# Antibody variants against Pyrobaculum PaREP2b

The target is PaREP2b from Pyrobaculum, possibly a single domain of it: MSVIDPRDKHRFGEDATSLIYSHASATAKKHGVELVVESDYLRINGFEARRRDGVIEVDGITAEIDDEQWEAFITLALNHFVNTQQPPRGEALRQILFAIGATPRE

The starting binder is an antibody Fv: VH: QVQLVQSGAEVKKPGASVKVSCKASGYTFTDRFIHWVRQAPGQGLEWMGYITLQVGLPKYNEKFKGKATMTSDTSASTAYMELSSLRSDDTAVYYCARQPQFETALDYWGQGTTVTVSS VL: DIVMTQSPSTLSASVGDRVTITCKASQSISSYLAWYQQKPGKAPKLLISDASTLQSGVPSRFSGSGSGTEFTLTISSLQPDDFATYFCQQIYGQTRTFGQGTKLEIK

Structure prediction before any mutation:
Amino acid sequence: MSVIDPRDKHRFGEDATSLIYSHASATAKKHGVELVVESDYLRINGFEARRRDGVIEVDGITAEIDDEQWEAFITLALNHFVNTQQPPRGEALRQILFAIGATPRE
Amino acid sequence: QVQLVQSGAEVKKPGASVKVSCKASGYTFTDRFIHWVRQAPGQGLEWMGYITLQVGLPKYNEKFKGKATMTSDTSASTAYMELSSLRSDDTAVYYCARQPQFETALDYWGQGTTVTVSS
Amino acid sequence: DIVMTQSPSTLSASVGDRVTITCKASQSISSYLAWYQQKPGKAPKLLISDASTLQSGVPSRFSGSGSGTEFTLTISSLQPDDFATYFCQQIYGQTRTFGQGTKLEIK
């Protein structure tokens, strides 16, 4: 069960970026998770992800992702943390990247 | 047995819209993506975009942003593509195709839906 | 966008011939390329993924090779069932561009 449903961002017809960041911040506070979210940077406790020139890179895994995919990544990464108490690394990272429509590469 | 079954042929006037459906069976619908590909008469294949089914996130070829809207109904195992403000050069066969999980090629295709736009 | 250029546009050949179709990318796409076969009035069929991986149920006379910017599809001994149009598709970038197609006709 997802804590944030990434499909809900279209429900209100508002700026999707602002809605996603607000929801993520509230979810992180509720669950005691340290969260930093920027247009090209994400940190969840000790887990970091950065996007440079439209390419995310984490632990040698890269993928091209656009702004909407980045927003979905933030949502799924935070939900993964909340649901499992583990960072989305390795196979979990690959599955999140596939779920948002990205093509992870090594 | 994996199948993608598309809705039937449509004849439309310029300015109208059309919604094409693609019903999937034989696999877990949300584990895969659905792509849309068009083929104008006598022409090659043109990739239009896809929709991720676990997240419901569409990705469009820039050429078709504002023209095409890709959605899904996971309870019906069905993907949809709506084309708006139809013009005669939108006349084409529209295919849906499946991208398997952890693969990037399109392994199963629907039979195609012919959309004809004429005055 | 990554432009995919196929050559030749039309190829005439006889049963038993070895034929080669080339697909060239406007930038490196590593091995992220697929080949499809399409017969008139039918949907395309996947033949090869990841440049060289033959799909289940596809005859072994089909093979693919290449990486970077240049890729080939080879049919080692042409059969009557192989007369069709062939498309490559780059599956590397955000857009999934097809080549323009190669029509393989009986000589």

The site on the target combines helical surfaces, including residues 91–100, with the loop at 101–105 and a strand and loop at 64–66. Numbering is sequential along each chain and follows no antibody scheme. Nothing here has been assayed: structures and effects on binding are all model predictions.

## Light-chain Y92F

The starting design has no reliable pose, so the contacts of Y92, in CDR-L3, are unknown. Relative to the start, Y92F leaves the predicted association about the same and is not kept. F92 hydrogen-bonds to target R105 through its backbone, which needs no hydroxyl.

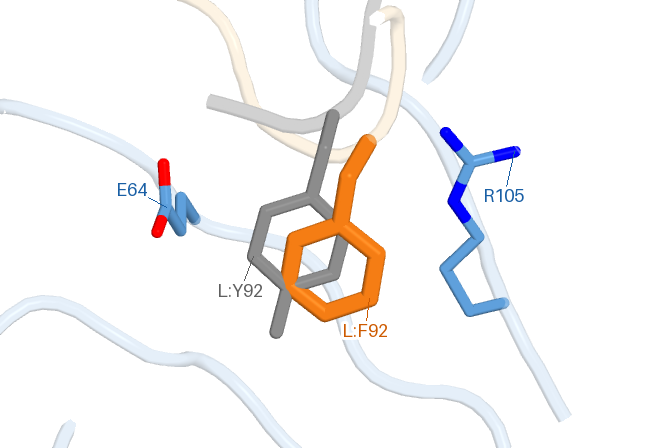
Light-chain Y92F with target E64 and R105; the old side chain is gray, the new one orange and target residues blue. Dashes in these pictures mark polar contacts in a single prediction; the text counts only contacts that most of the models share.

## Light-chain Y92W

This candidate gives the same tyrosine a larger ring. The modelled interaction loses strength against the start, so Y92 stays. No dependable pose emerges to show why.

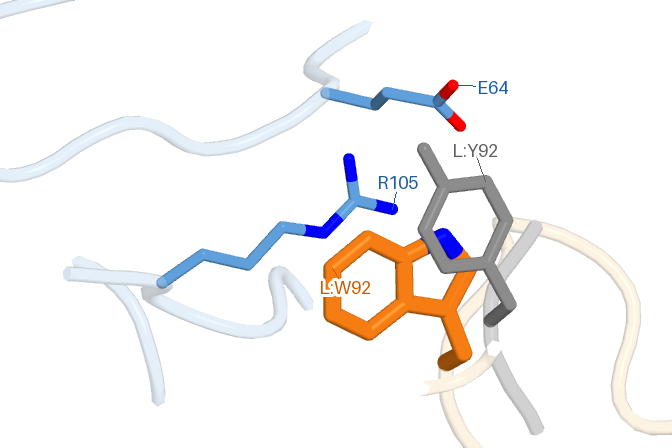
Light-chain Y92W with target E64 and R105.

## Light-chain Y32W

Y32, in CDR-L1, likewise has no assignable contacts. With tryptophan here, the complex is expected to be less stable, and the mutation is dropped. The pose remains too uncertain to interpret.

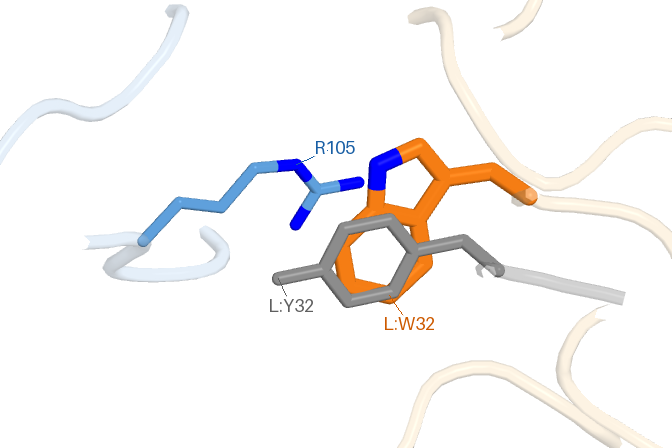
Light-chain Y32W with target R105.

## Heavy-chain F33Y

F33Y adds a hydroxyl to a CDR-H1 ring whose partners are unknown. Predicted binding goes up, making this the best design so far. Y33 rests against target F98 and G101 and hydrogen-bonds to both backbones. The hydroxyl probably anchors the ring where the target helix ends and leaves main-chain groups available.

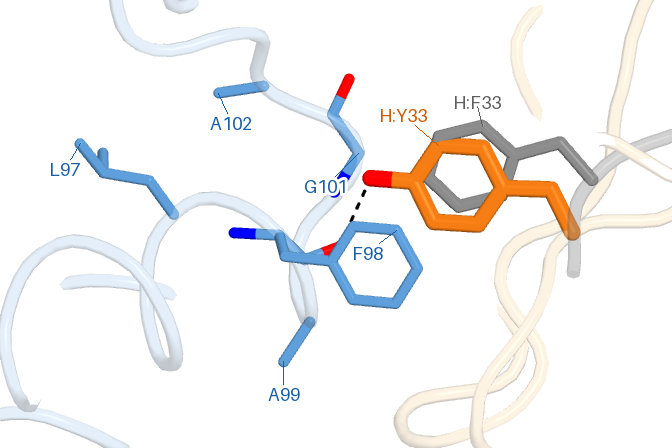
Heavy-chain F33Y with target L97, F98, A99, G101 and A102.

## Light-chain G93R

G93, in CDR-L3, only grazes target E64. Relative to the best design so far, G93R greatly strengthens the predicted association and is carried forward. The arginine lies against E64 and forms a salt bridge, a likely source of the gain. Heavy-chain F102 also picks up packing with target R94 and P104.

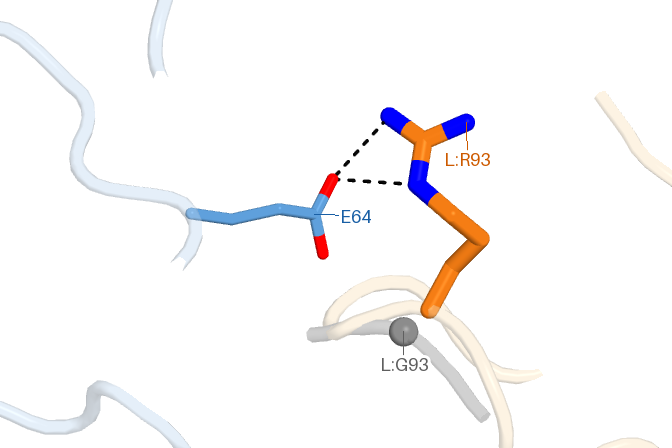
Light-chain G93R with target E64.

## Light-chain R93L

Leucine replaces the arginine paired with target E64. The modelled interaction loses strength, so R93 stays. L93 hardly reaches E64, suggesting that length and positive charge serve this spot better than hydrophobic bulk.

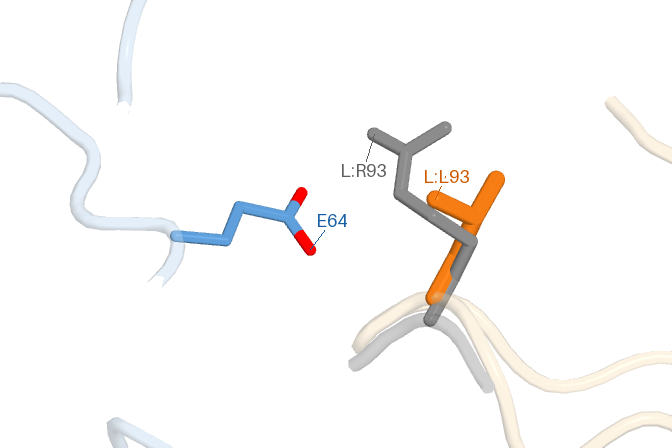
Light-chain R93L with target E64.

## Light-chain Q94H

Q94, in CDR-L3, packs against target E64, shares backbone-mediated hydrogen bonds with it, and also bonds to target Q69. With histidine, the complex is predicted to be far less stable, and Q94 is retained. H94 manages only hydrogen bonding to E64, while heavy-chain Q101 loses its bond to target Q95. The ring apparently cannot reproduce the flexible amide's geometry.

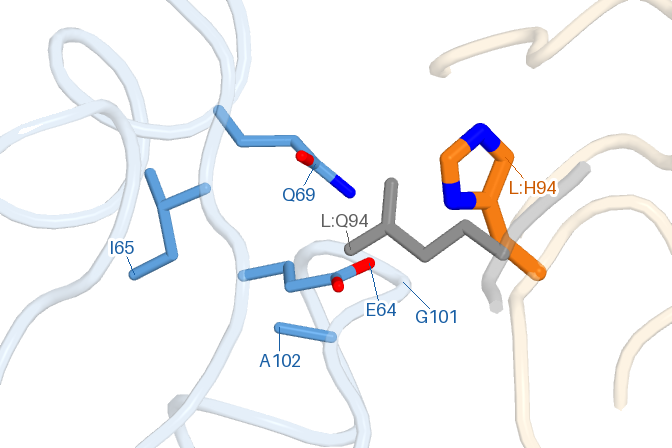
Light-chain Q94H with target E64, I65, Q69, G101 and A102.

## Heavy-chain R32A

R32, in CDR-H1, just brushes target F98. When it is cut back to alanine, computed binding goes up, and the mutation is kept. A32 is equally peripheral, but heavy-chain Q54 now packs against F98. The benefit may be indirect, with the smaller residue letting CDR-H2 settle.

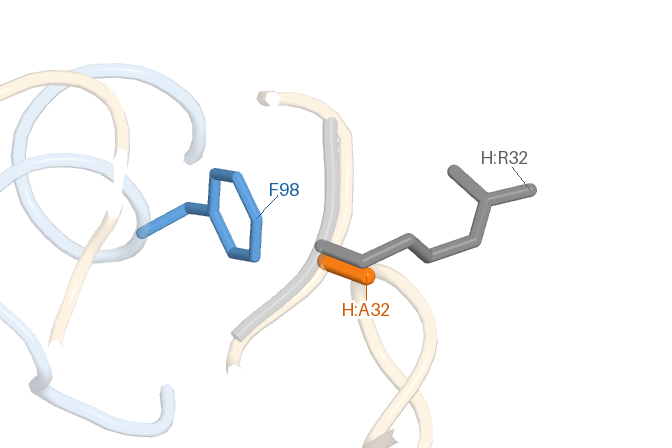
Heavy-chain R32A with target F98.

## Heavy-chain Q101E

Q101, in CDR-H3, hydrogen-bonds to target Q95 and leans on target F98. Q101E does not appreciably alter the predicted association and is not adopted. Glutamate keeps the packing without the hydrogen bond, so that bond probably contributes little.

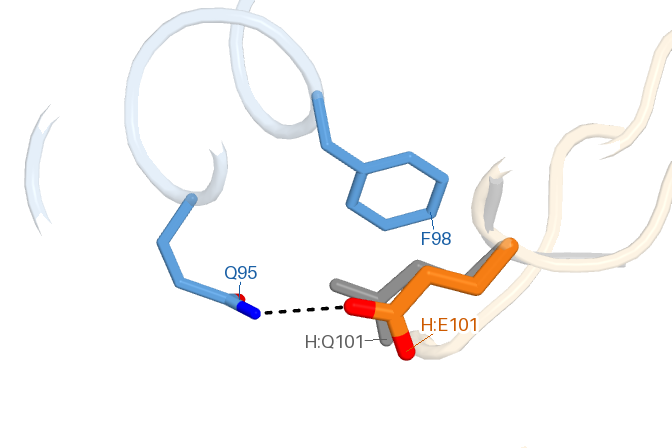
Heavy-chain Q101E with target Q95 and F98.

## Light-chain Q94H in the heavy-chain A32 background

Histidine again replaces the glutamine bonded to target E64 and Q69. The modelled interaction loses a great deal of strength, and Q94 stays. This time H94 merely packs against E64, which again points to the lost hydrogen bonds.

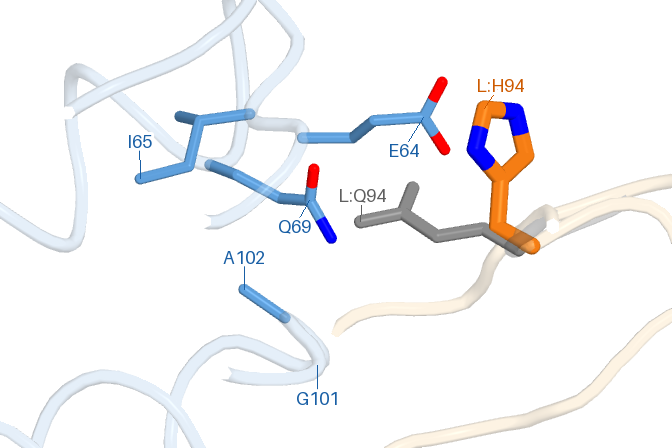
Light-chain Q94H with target E64, I65, Q69, G101 and A102.

## Heavy-chain F102R/T104E with light-chain Y92E

In CDR-H3, F102 packs against target R94, F98 and P104, while T104 skims target T103 and R105. Light-chain Y92 bonds to R105 through its backbone. With all three mutations, the complex is expected to be more stable, and this becomes the best design so far.

R102 forms a salt bridge with target E91, E104 forms one with R105 and packs against T103, and E92 retains the backbone bond. Heavy-chain T52 gains contact with target I100, while light-chain R93 stops packing against target E64. Charge complementarity is a plausible explanation, but no single mutation can take the credit.

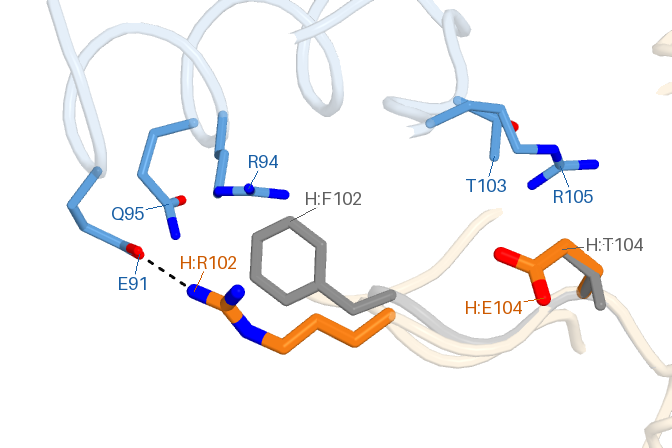
Heavy-chain F102R/T104E with target E91, R94, Q95, T103 and R105, the old binder superposed on the new pose.

## Light-chain Y32V

Y32 lies against target R105. With valine in its place, predicted binding goes down, so tyrosine stays. V32 scarcely meets R105, and light-chain Q94 loses backbone-mediated bonds to target E64 and G101. Since tryptophan also fares worse, tyrosine's particular shape and chemistry seem to matter more than size alone.

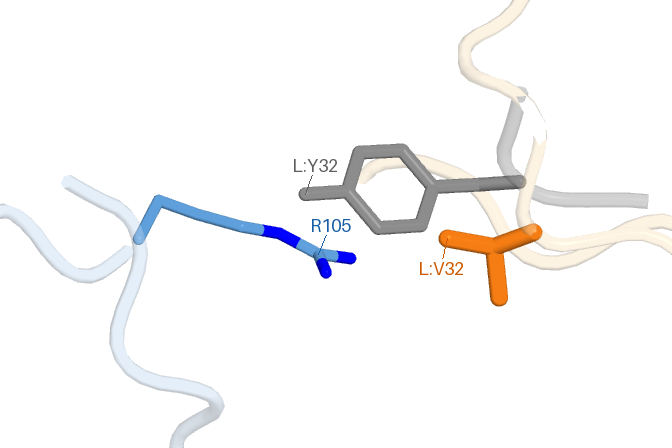
Light-chain Y32V with target R105.

## Heavy-chain A32K/Y50L with light-chain E92D

Heavy-chain A32 grazes target F98, and Y50, in CDR-H2, packs against target G101 and bonds to its backbone. Light-chain E92 has its backbone bond to target R105. Together the mutations greatly weaken the predicted association, and none is kept.

D92 adds a salt bridge to R105, but K32 and L50 make no lasting contact. Heavy-chain Y33 and Q101 lose their bonds to target G101 and Q95, respectively, and target F98 trades contact with heavy-chain Q54 for R102. Disruption around G101 may outweigh the new charge pair, though the effects cannot be separated here.

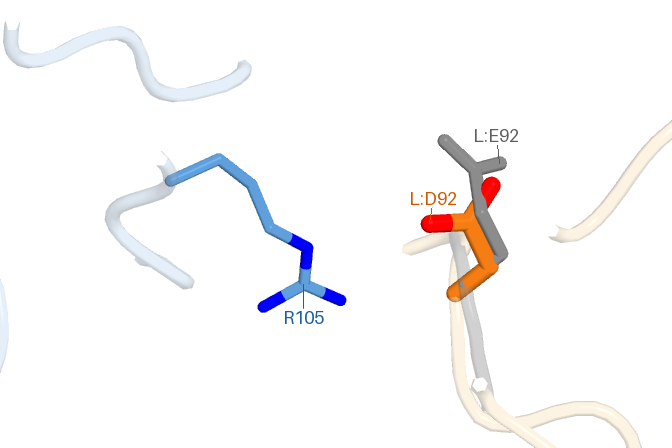
Light-chain E92D with target R105.

## Heavy-chain E104T

This reversion removes the glutamate that touches target T103 and pairs with target R105. The modelled interaction keeps roughly its strength, and E104 stays. Threonine hardly contacts either residue, so the salt bridge seems dispensable. The earlier gain more likely involves heavy-chain F102R, light-chain Y92E or both.

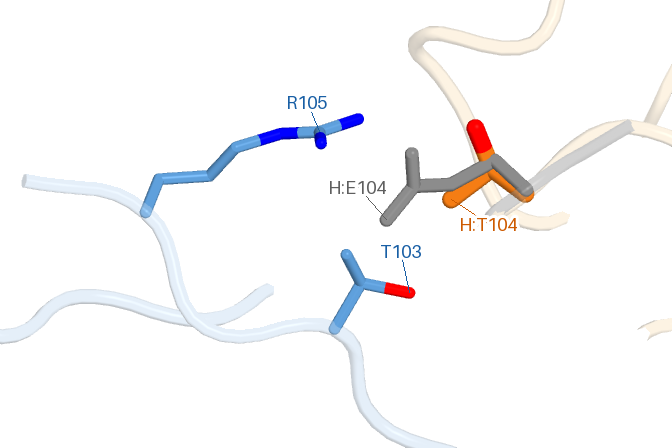
Heavy-chain E104T with target T103 and R105.

## Heavy-chain T52Y/V55F/Q101T

In CDR-H2, T52 bonds to the backbone of target A99 and touches target I100, while V55 sits against target P6 and A99. Q101 contacts target Q95 and F98. With these mutations, the complex is predicted to be far less stable, and the candidate is set aside. No reliable pose remains, so crowding by the two new rings is only a guess.

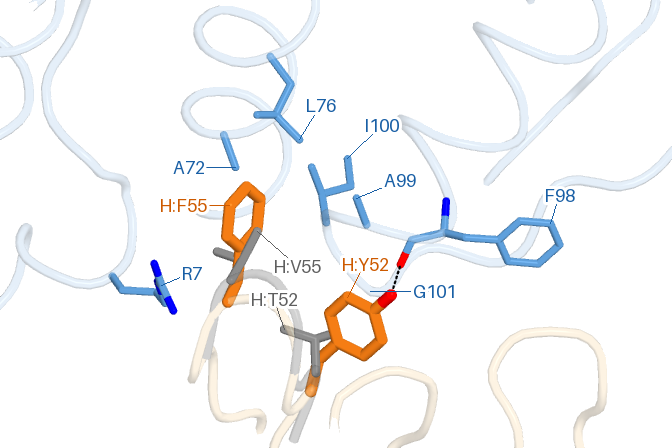
Heavy-chain T52Y/V55F with target R7, A72, L76 and F98–G101.

## Heavy-chain Y50Q

Y50, which packs against and bonds to target G101, now changes alone. With glutamine, computed binding goes down, and Y50 is retained. Q50 barely reaches G101. Heavy-chain Y33 and T52 lose their bonds to the backbones of target G101 and A99, and target F98 again trades heavy-chain Q54 for R102. The tyrosine probably helps position its neighbours.

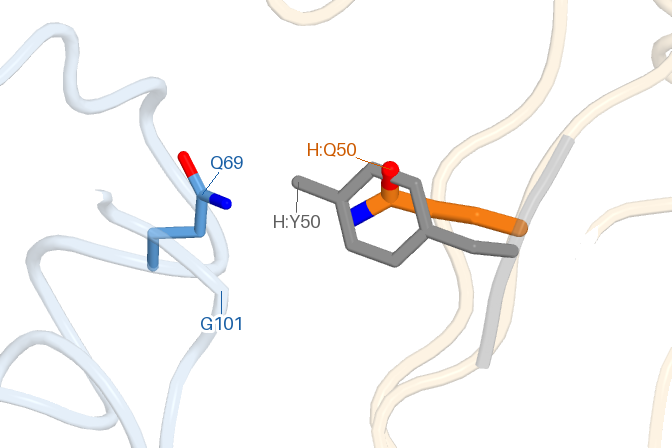
Heavy-chain Y50Q with target Q69 and G101.

## Heavy-chain Y33I

Y33 packs against target F98 and G101 and bonds to their backbones. Y33I weakens the predicted association and is dropped. Isoleucine keeps only the F98 packing. Other contacts shift too: heavy-chain Y50 gains a bond to target Q69, while light-chain Q94 loses its bond to G101. Both isoleucine and phenylalanine trail tyrosine, which supports a role for the hydroxyl.

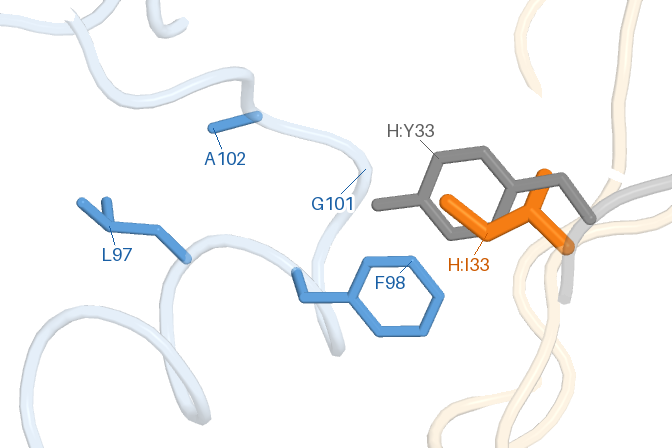
Heavy-chain Y33I with target L97, F98, G101 and A102.

## Heavy-chain Q101S

Serine shortens the residue that contacts target Q95 and F98. The modelled interaction holds about the same strength, and Q101 stays. S101 still packs against F98 without bonding to Q95. Light-chain R93 regains packing with target E64, while heavy-chain V55 loses target P6 and light-chain Q94 its bond to target G101. As with glutamate, the Q95 bond looks optional.

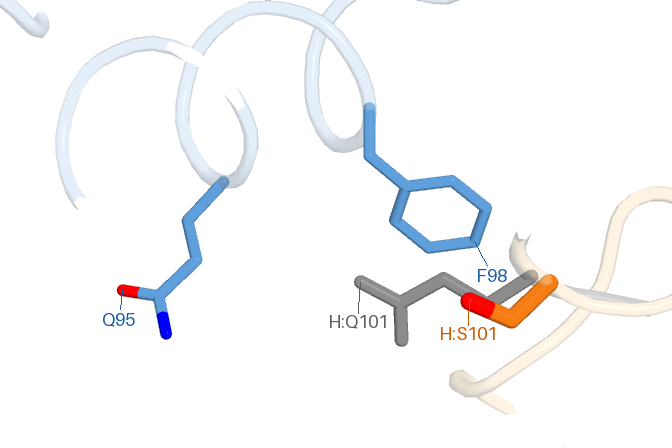
Heavy-chain Q101S with target Q95 and F98.

## The resulting design and what the target favors

The best design overall carries heavy-chain R32A/F33Y/F102R/T104E and light-chain Y92E/G93R. It is predicted to bind far better than the start, with a confidently modelled interface.

Its sequence is: VH: QVQLVQSGAEVKKPGASVKVSCKASGYTFTDAYIHWVRQAPGQGLEWMGYITLQVGLPKYNEKFKGKATMTSDTSASTAYMELSSLRSDDTAVYYCARQPQREEALDYWGQGTTVTVSS VL: DIVMTQSPSTLSASVGDRVTITCKASQSISSYLAWYQQKPGKAPKLLISDASTLQSGVPSRFSGSGSGTEFTLTISSLQPDDFATYFCQQIERQTRTFGQGTKLEIK

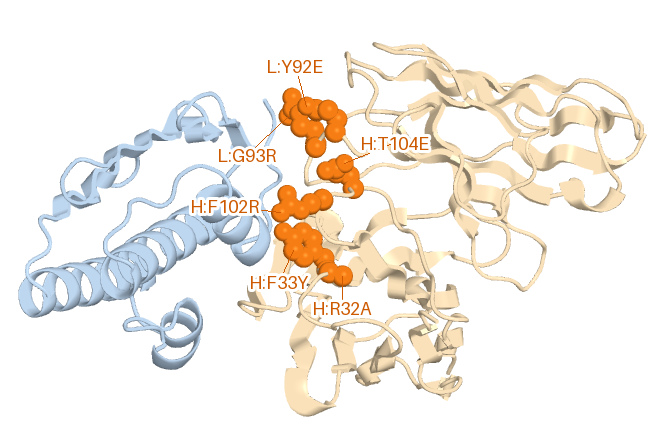
The whole final complex, with the target pale blue, the binder pale orange and side chains that differ from the start as orange spheres.

The predictions favor tyrosines at heavy-chain 33 and 50, where a ring and hydroxyl can both cover and hydrogen-bond the target backbone around F98–G101. Alanine is preferred to arginine at heavy-chain 32. On the light chain, they favor tyrosine at 32 against target R105 and glutamine at 94 to link target E64, Q69 and G101. Arginine outranks glycine and leucine at light-chain 93, although its E64 contact is not an established part of the final interface.

Heavy-chain R102, facing target E91, and light-chain E92 are supported only as part of a combination. Heavy-chain L57 packs against target H10, E68 and Q69, and heavy-chain K59 pairs with target D66, but neither is varied. Heavy-chain 101 and 104 tolerate the single substitutions tried, so a visible polar contact need not add predicted affinity.

The predictions argue against histidine at light-chain 94, tryptophan at light-chain 32 or 92, smaller replacements for the three interface tyrosines and, more tentatively, bulky rings at heavy-chain 52 and 55.